# Designing an antibody Fv against a PilZ domain protein

The target is a PilZ domain-containing protein from Gammaproteobacteria: MALSMGGNSIINVSIPNKNILYASYMPFVTDGGLFVRTNKKHNLGDEVFLLIDLIDEEEKIPVTGKVVWISPVNQGSRVQGVGIQFSPADSAKAKEKVLKYLAGLLEGNTQPTFTM

The starting Fv, numbered sequentially along each chain: VH: EVQLQQSGPELVQPGASVKISCKTSGYTSPRLYIHWVKQSHGKSLEWIGGIWLNIGKTSYKQSFKDKATLTVDKSSSTAYMELNSLTSEDSAVYYCATDWFLYWGQGTLVTVSA VL: DILLTQSPAILSVSPGERVSFSCRASQSIKSYLHWFQQRINGSPRLLIEYSDELQSGIPSRFSGSGSGTDFTLTINSVESEDIADYYCQQLKSERPTFGSGTKLEIK

Computed backbone of the complex, before any changes:
Amino acid sequence: MALSMGGNSIINVSIPNKNILYASYMPFVTDGGLFVRTNKKHNLGDEVFLLIDLIDEEEKIPVTGKVVWISPVNQGSRVQGVGIQFSPADSAKAKEKVLKYLAGLLEGNTQPTFTM
Amino acid sequence: EVQLQQSGPELVQPGASVKISCKTSGYTSPRLYIHWVKQSHGKSLEWIGGIWLNIGKTSYKQSFKDKATLTVDKSSSTAYMELNSLTSEDSAVYYCATDWFLYWGQGTLVTVSA
Amino acid sequence: DILLTQSPAILSVSPGERVSFSCRASQSIKSYLHWFQQRINGSPRLLIEYSDELQSGIPSRFSGSGSGTDFTLTINSVESEDIADYYCQQLKSERPTFGSGTKLEIK
């Protein structure tokens, strides 16, 4: 998949500490994913470009992905956001950064079984 | 609406313990971190610690490690904070708040008096 | 822990005036600085995330700026409903800290 700035929604994401990263990381999504707080309207399947300001990383991390989940807005007041599945091309690098900060929280003595 | 409903005010004697509850509702994330914050009258906000509702893992400010104990009841989506060996220095309003601090409980006043 | 120093302790202004609140961090926190309003008898209310991102529902007269160690909250035309205590908070670490607060009074 070729990256295209003209065809993608760019989402700037700030993740200041490992607690916010843990709250945001979606290990049960194929290739991994990230929940991103946003009030912008998105549709399932939208291709997005994440620019992630992560914890102690000096450089922002570019990650391509697509919208696979949208938070319900049925009564308002819920945390608004979207779930972004990492693209296969960026999955390994994104997961490496996540594991750098979250190893003890994500992996017990066995890999969890993912469910939808 | 996401709501954090705290238990009511407590009037207790020195040396006693108190357990404050924070019931969460309207939150649909499988992972929710609840912070606890102390505010003495006329003073600033002081972070006590936090707990993951889904796994019960805690973190504490060093000065509160022997004062506060955080627990959860996942079935009721309720976080608890127990304060032990109360002194007048523990008199304060105690808040719970969500992981981004976007939602706060209404506060629980604890008054320690003879 | 990361220390946040707010100044001044009290701001006393007339309605319609522009006011600024200062928050200084003991070490760089990038832009991971948030601002809260607390009215008397109320819970803290998030105004600004990440130095300059205004929260939904907060009046546009509020704005934030800064990065690294020096941060500013500004109200460009103070209204009587703005009487409150204002706190900065850092989330750079897993152990959040708050500034000592600045009280806004109306003359």

All structures and binding effects here are computed predictions, untested by experiment.

## The light and heavy chain loops

What happens when VH S29->I, VH N54->K and VL Y32->D come together? The design is predicted to bind worse than the starting Fv, which remains the current lead. VH I29 finds new packing against target F35 and V79, but VH K54 drops the asparagine's hydrogen bond to target Y22. VL D32 still touches target P16, yet loses the tyrosine's packing and hydrogen bonds with target D53. Placing one carboxylate near another may be costly, though this round cannot separate the changes.

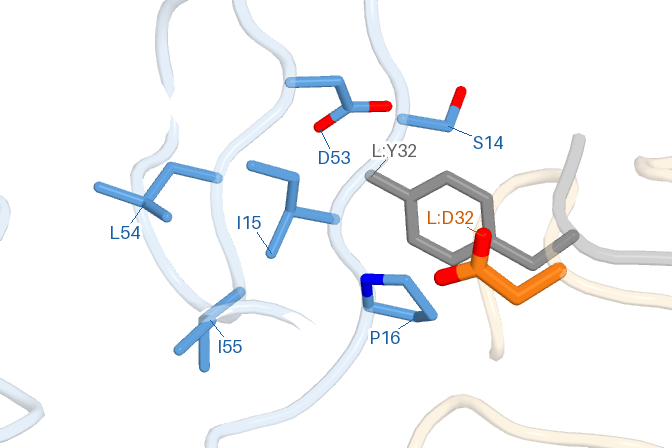
VL Y32->D near target P16, D53 and I55, with the old side chain gray, the new one orange and target residues blue. Only one of the repeated predictions is pictured each time, with dashes for its possible hydrogen bonds; only those that persist from model to model count as bonds in the text.

How about VH R31->Y, I55->T and L102->Y? This set ranks lower. In CDR-H1, R31 lies against target Y22 and hydrogen-bonds to the backbone of target Y22 and Y25, whereas Y31 rests on target T113 and F114. VH T55 loses a faint touch on target Y22, and VH Y102 reaches target R78 and V79. The start of VH also lets go of target S77. The new aromatic contacts apparently fail to cover the losses.

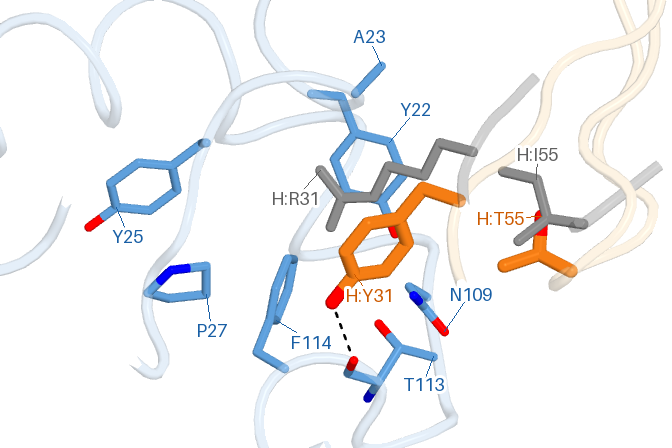
VH R31->Y and I55->T, with target Y22, Y25, T113 and F114.

Suppose we try VH R31->V, VH W52->F and VL E94->D instead? The design comes out ahead in the prediction and becomes the current lead, carrying all three forward. VH V31 has no lasting target contact. VH F52 keeps the tryptophan's packing on target N19 and Y22 but leaves A23. VL D94 keeps its packing and backbone hydrogen bond with target K18 but leaves N17. The contacts do not explain the gain, and no single change can claim it. Since R31's hydrogen bonds and the target S77 contacts vanish here too, neither seems essential.

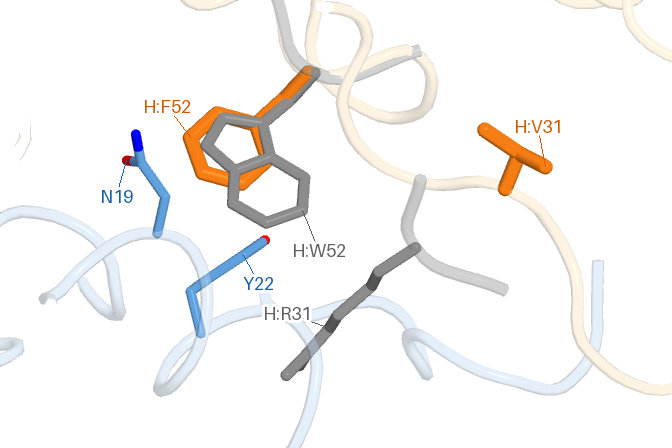
VH R31->V and W52->F beside target N19 and Y22, with the old binder laid onto the new pose.

What does VH P30->V do alone? By the model, the result is less likely to bind. In the current lead the proline packs against target F114. Valine loses that contact, although neighboring VH V31 picks up target A23. Proline also restricts the backbone, so it may help hold CDR-H1 in a useful shape.

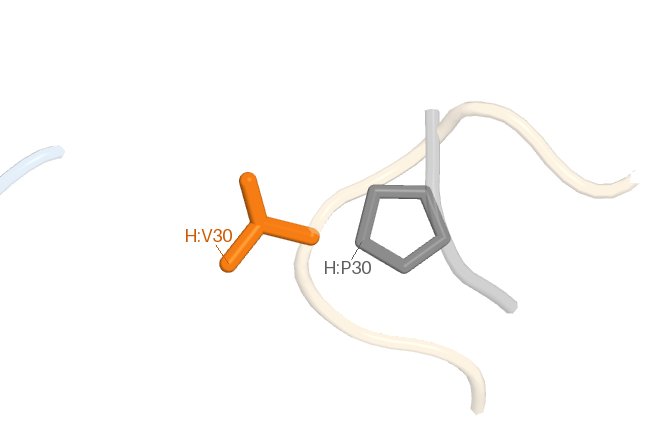
VH P30->V, with the old binder laid onto the new pose and no target residue near enough to draw.

Where do VH Y27->H, VL S56->D and VL K92->R leave us? Behind the current lead in the prediction. VH position 27 makes no steady contact either way. VL D56 trades a faint touch on target R78 for a hydrogen bond to target N39. VL R92 keeps the salt bridge to target D56 and adds a hydrogen bond to the backbone of target I55. However, VL K30 loses its own bond to that backbone, and VL Y50 loses its bond to the backbone of target S14. New polar contacts may merely be replacing well-placed ones.

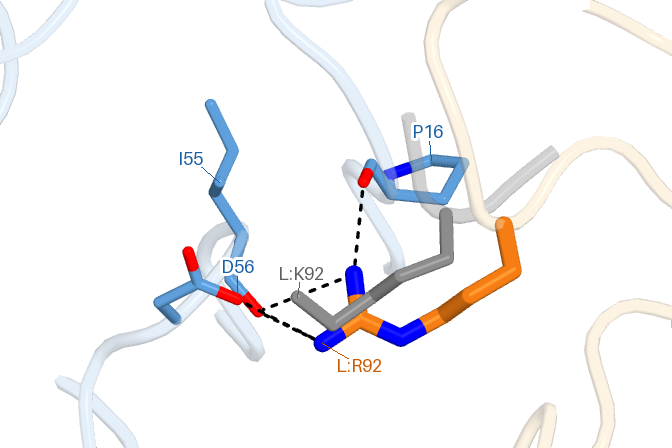
VL K92->R beside target P16, I55 and D56.

## Aromatic side chains at the target's helix and strands

What if VH Y33->F removes a hydroxyl? The design ranks about level, and the current lead stays. The tyrosine both packs on and hydrogen-bonds to N19 in the target helix, while phenylalanine only packs. That hydrogen bond appears to add little.

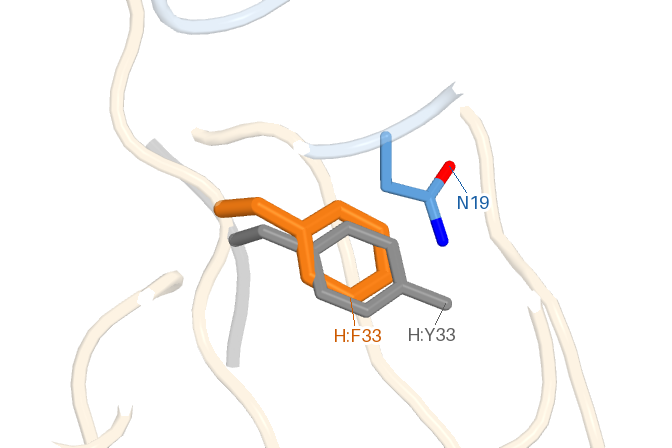
VH Y33->F beside target N19.

And if we make the change VH F52->V? Binding is predicted to be worse. The phenylalanine spans target N19 and Y22, but the short, branched valine reaches only Y22. The pose shifts: CDR-H1 gains packing on target F35 and A23, while VL L91 leaves target P16 and VL Y32 loses its hydrogen bond to the backbone of target D53. Valine is probably too small to seat this loop well against the helix.

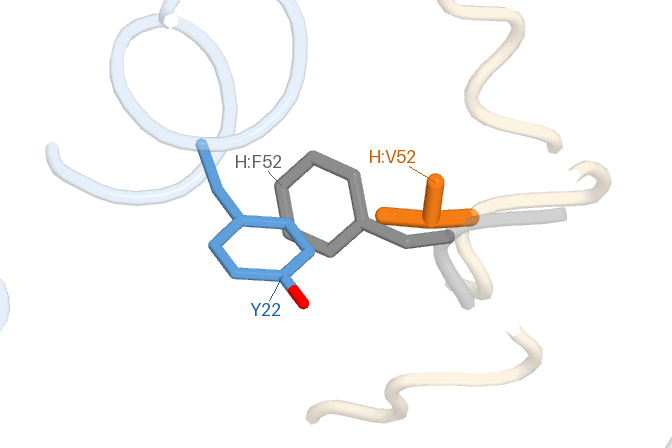
VH F52->V beside target Y22, with the old binder laid onto the new pose.

What about a hydroxyl on the other chain, with VL Y32->F? This design is superior by the score, so it becomes the current lead and F32 is kept. The tyrosine packs on target P16, D53 and I55, with hydrogen bonds to the D53 side chain and the backbone of D53 and I55. Phenylalanine keeps the packing and gives up the bonds. A hydroxyl must shed water to enter an interface, and these bonds may not repay that cost.

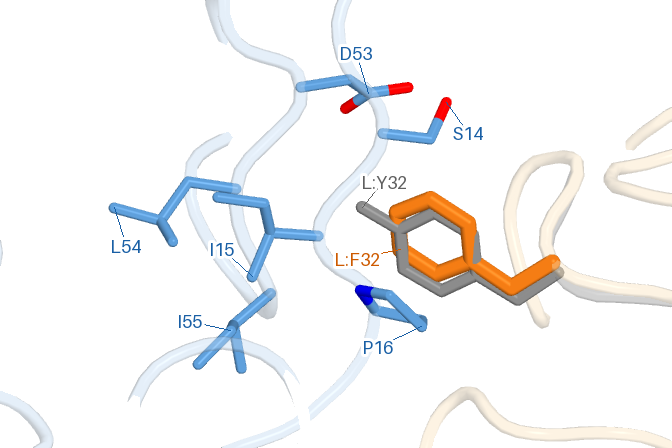
VL Y32->F among target P16, D53 and I55.

## Around the helix and the adjoining loops

How does the Fv fare with VH F52->L, VH K57->W and VL L91->S? It ranks far lower. VH F52 now covers target N19, Y22 and L105, of which leucine keeps only Y22. VH W57 lies on target L105 as the lysine does. VL S91 retains both the contact with target P16 and the backbone hydrogen bond to target N17, but offers less nonpolar surface. VH Y103 gains contact with target R78. Thinner packing or an awkwardly bulky tryptophan could be responsible, but the contacts alone do not explain so large a drop.

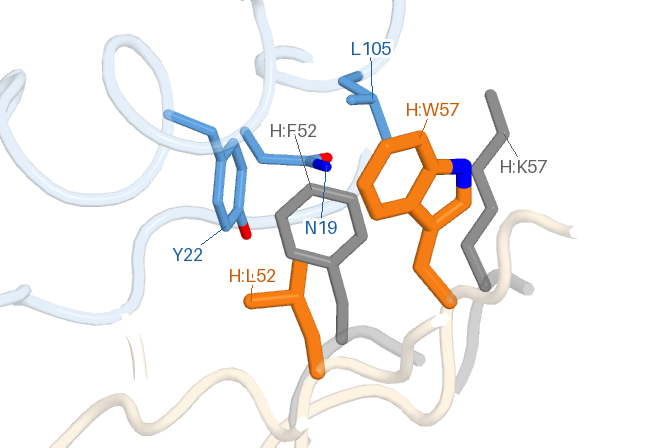
VH K57->W and F52->L near target N19, Y22 and L105.

What follows from VH S29->P? Predicted binding is about the same, and the change is set aside. Serine has no steady partner, while proline packs on V79 in a target loop. This contact at the edge of the site seems to count for little.

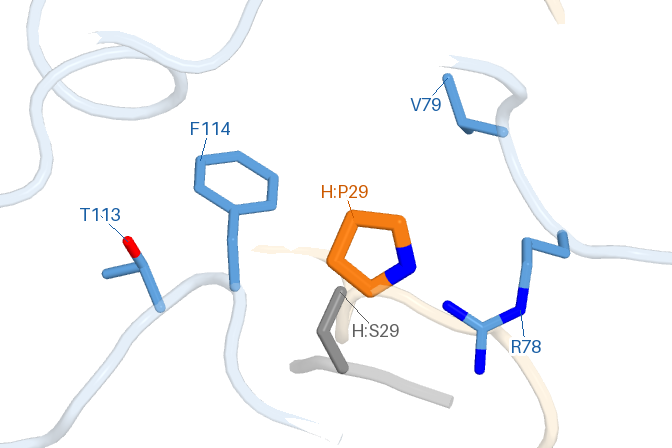
VH S29->P near target R78, V79, T113 and F114.

What is the effect of VH K57->S? The model sees little difference, so the lysine stays. Its long side chain rests on target L105, which serine does not reach. That contact looks dispensable.

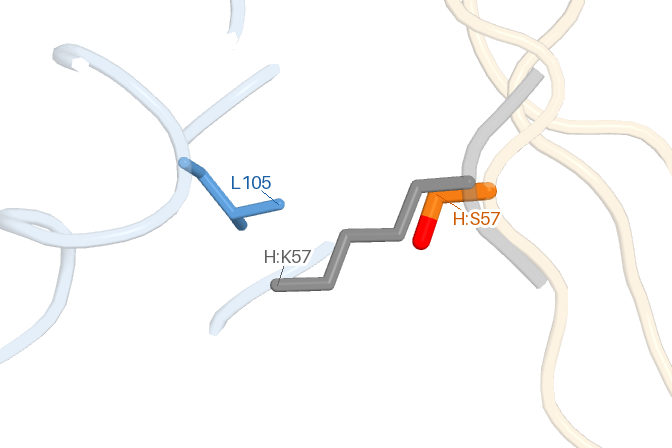
VH K57->S beside target L105.

How does CDR-L3 respond to VL S93->N? The design comes out about even in the prediction and is not adopted. Serine only grazes target N17, and asparagine grazes target P16 and N17. The pose shifts and VL D94 gains a hydrogen bond to the backbone of target N19, without evident benefit.

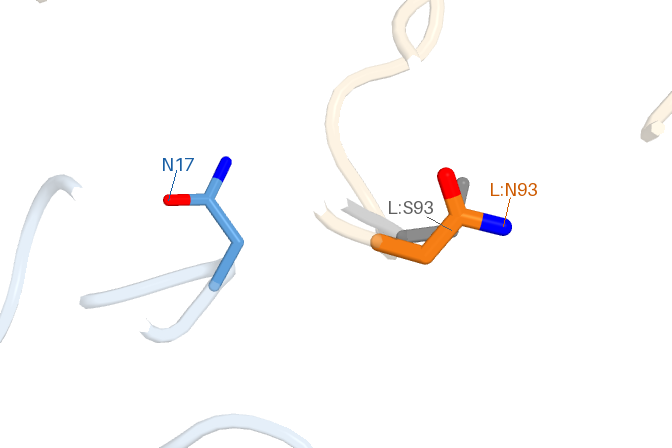
VL S93->N beside target N17.

What should we expect from VH Y27->P, L32->V and F52->L together? They leave the ranking roughly unchanged, and the current lead holds. In a shifted pose, VH P27 reaches target Q75, where the tyrosine has no steady contact. VH V32 keeps the leucine's packing on target Y22 and A23 and adds T113 and F114. VH L52 again keeps only target Y22, against which VH N54 now also packs. Leucine at VH 52 is therefore tolerable in some company, perhaps because other packing compensates, and cannot take sole blame for the earlier large drop.

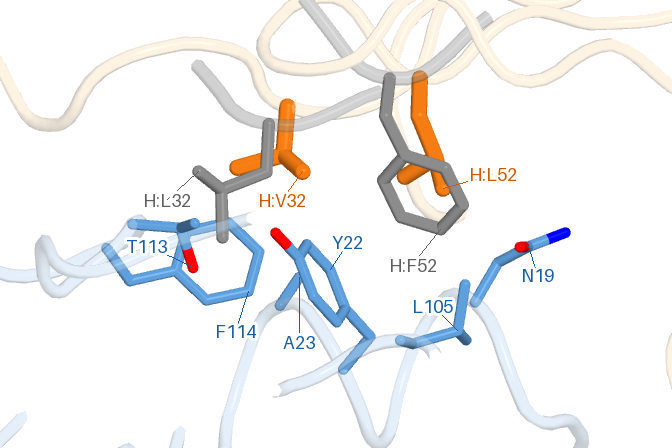
VH L32->V and F52->L near target N19, Y22, A23, L105, T113 and F114.

What does a negative charge do in VH N54->D? The design is about as likely to bind, by the model, and N54 remains. The two side chains have similar shapes, and either hydrogen-bonds to target Y22. The added charge seems to matter little.

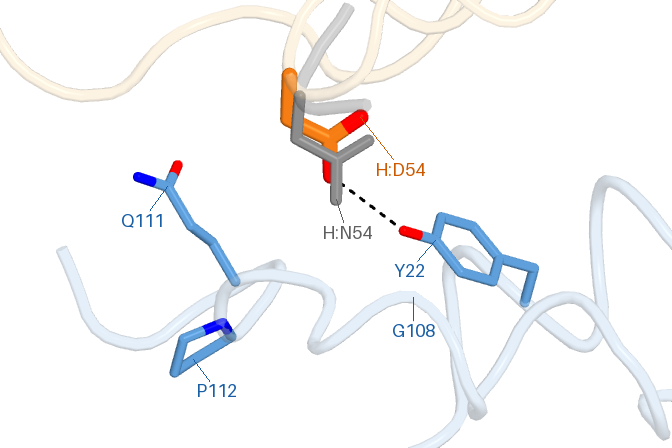
VH N54->D near target Y22, Q111 and P112.

## The first loop of each chain

How do VH G26->D, VH Y27->N and VL F32->R work out? The combination is inferior by the score. Neither VH position has a steady contact before or after. VL R32 still packs on target P16 and I55, hydrogen-bonds to their backbones, and replaces the ring's packing on target D53 with a salt bridge. The pose shifts, and VH S29 meets target R78. Burying a charge here may cost more than the salt bridge returns, although losing the flexible VH glycine could also contribute.

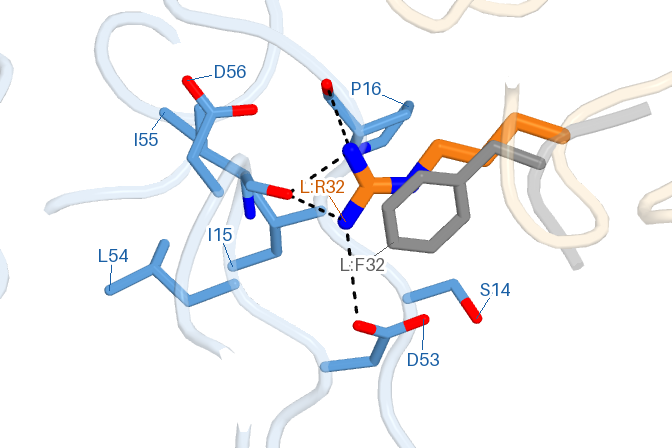
VL F32->R among target P16, D53 and I55.

And VH S29->T? It is predicted to bind about as well, so serine stays. Threonine, with its extra methyl group, packs on target F35 and W69, where serine makes no lasting contact. As with proline, added contact from this position brings no clear gain.

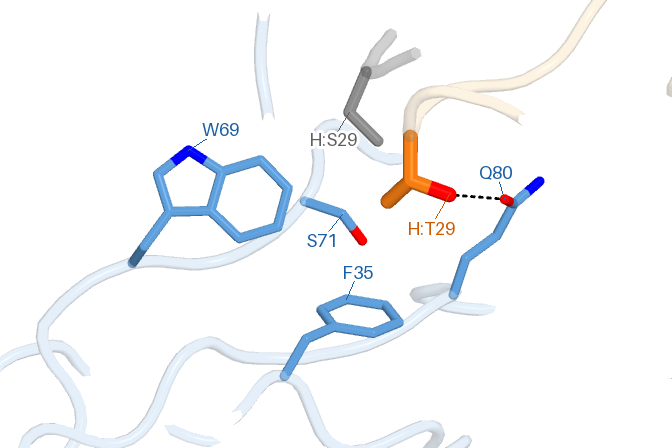
VH S29->T near target F35 and W69, with the old binder laid onto the new pose.

## What the target wants

The best design carries VH R31->V, VH W52->F, VL E94->D and VL Y32->F. It is predicted to bind far better than the starting Fv, with a confidently modeled interface.

Its sequence is: VH: EVQLQQSGPELVQPGASVKISCKTSGYTSPVLYIHWVKQSHGKSLEWIGGIFLNIGKTSYKQSFKDKATLTVDKSSSTAYMELNSLTSEDSAVYYCATDWFLYWGQGTLVTVSA VL: DILLTQSPAILSVSPGERVSFSCRASQSIKSFLHWFQQRINGSPRLLIEYSDELQSGIPSRFSGSGSGTDFTLTINSVESEDIADYYCQQLKSDRPTFGSGTKLEIK

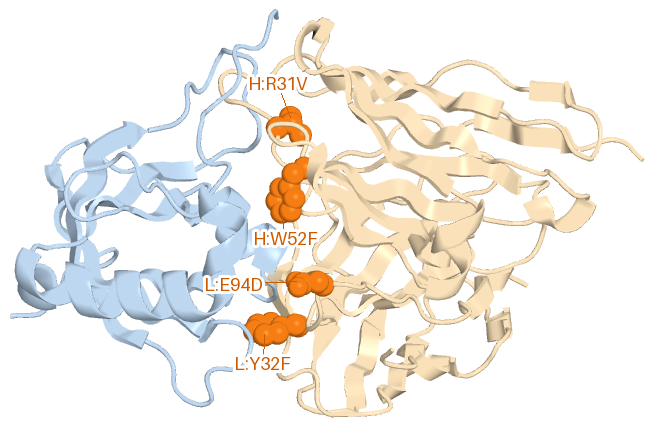
The whole final complex, with the target pale blue, the binder pale orange and the side chains that differ from the start as orange spheres.

The predictions favor aromatic and nonpolar cover for the target helix. VH F52 spans target N19 and Y22, VH Y33 lies on N19, and VH L32 on Y22 and A23. VH W100, never varied, packs on target I20, A23, F35 and R37. Phenylalanine serves about equally at VH 33, and either asparagine or aspartate at VH 54 can hydrogen-bond to target Y22.

On the VL side, they favor a plain phenyl ring at position 32 against target P16, D53 and I55, with Y50 and L91 also packing on P16. Charged partners surround it: VL K30 pairs with target D53, VL K92 with target D56 and VL E49 with target R37, while VL D94 hydrogen-bonds to the backbone of target K18. These salt bridges persist in the model, but their individual worth is untested.

The predictions argue against valine at VH 30 or VH 52 and, less firmly because other changes come with them, against a charge at VL 32. The single changes tried at VH 29, VH 57 and VL 93 make little difference. Overall, the models favor keeping the central packing over adding hydrogen bonds or contacts at the rim.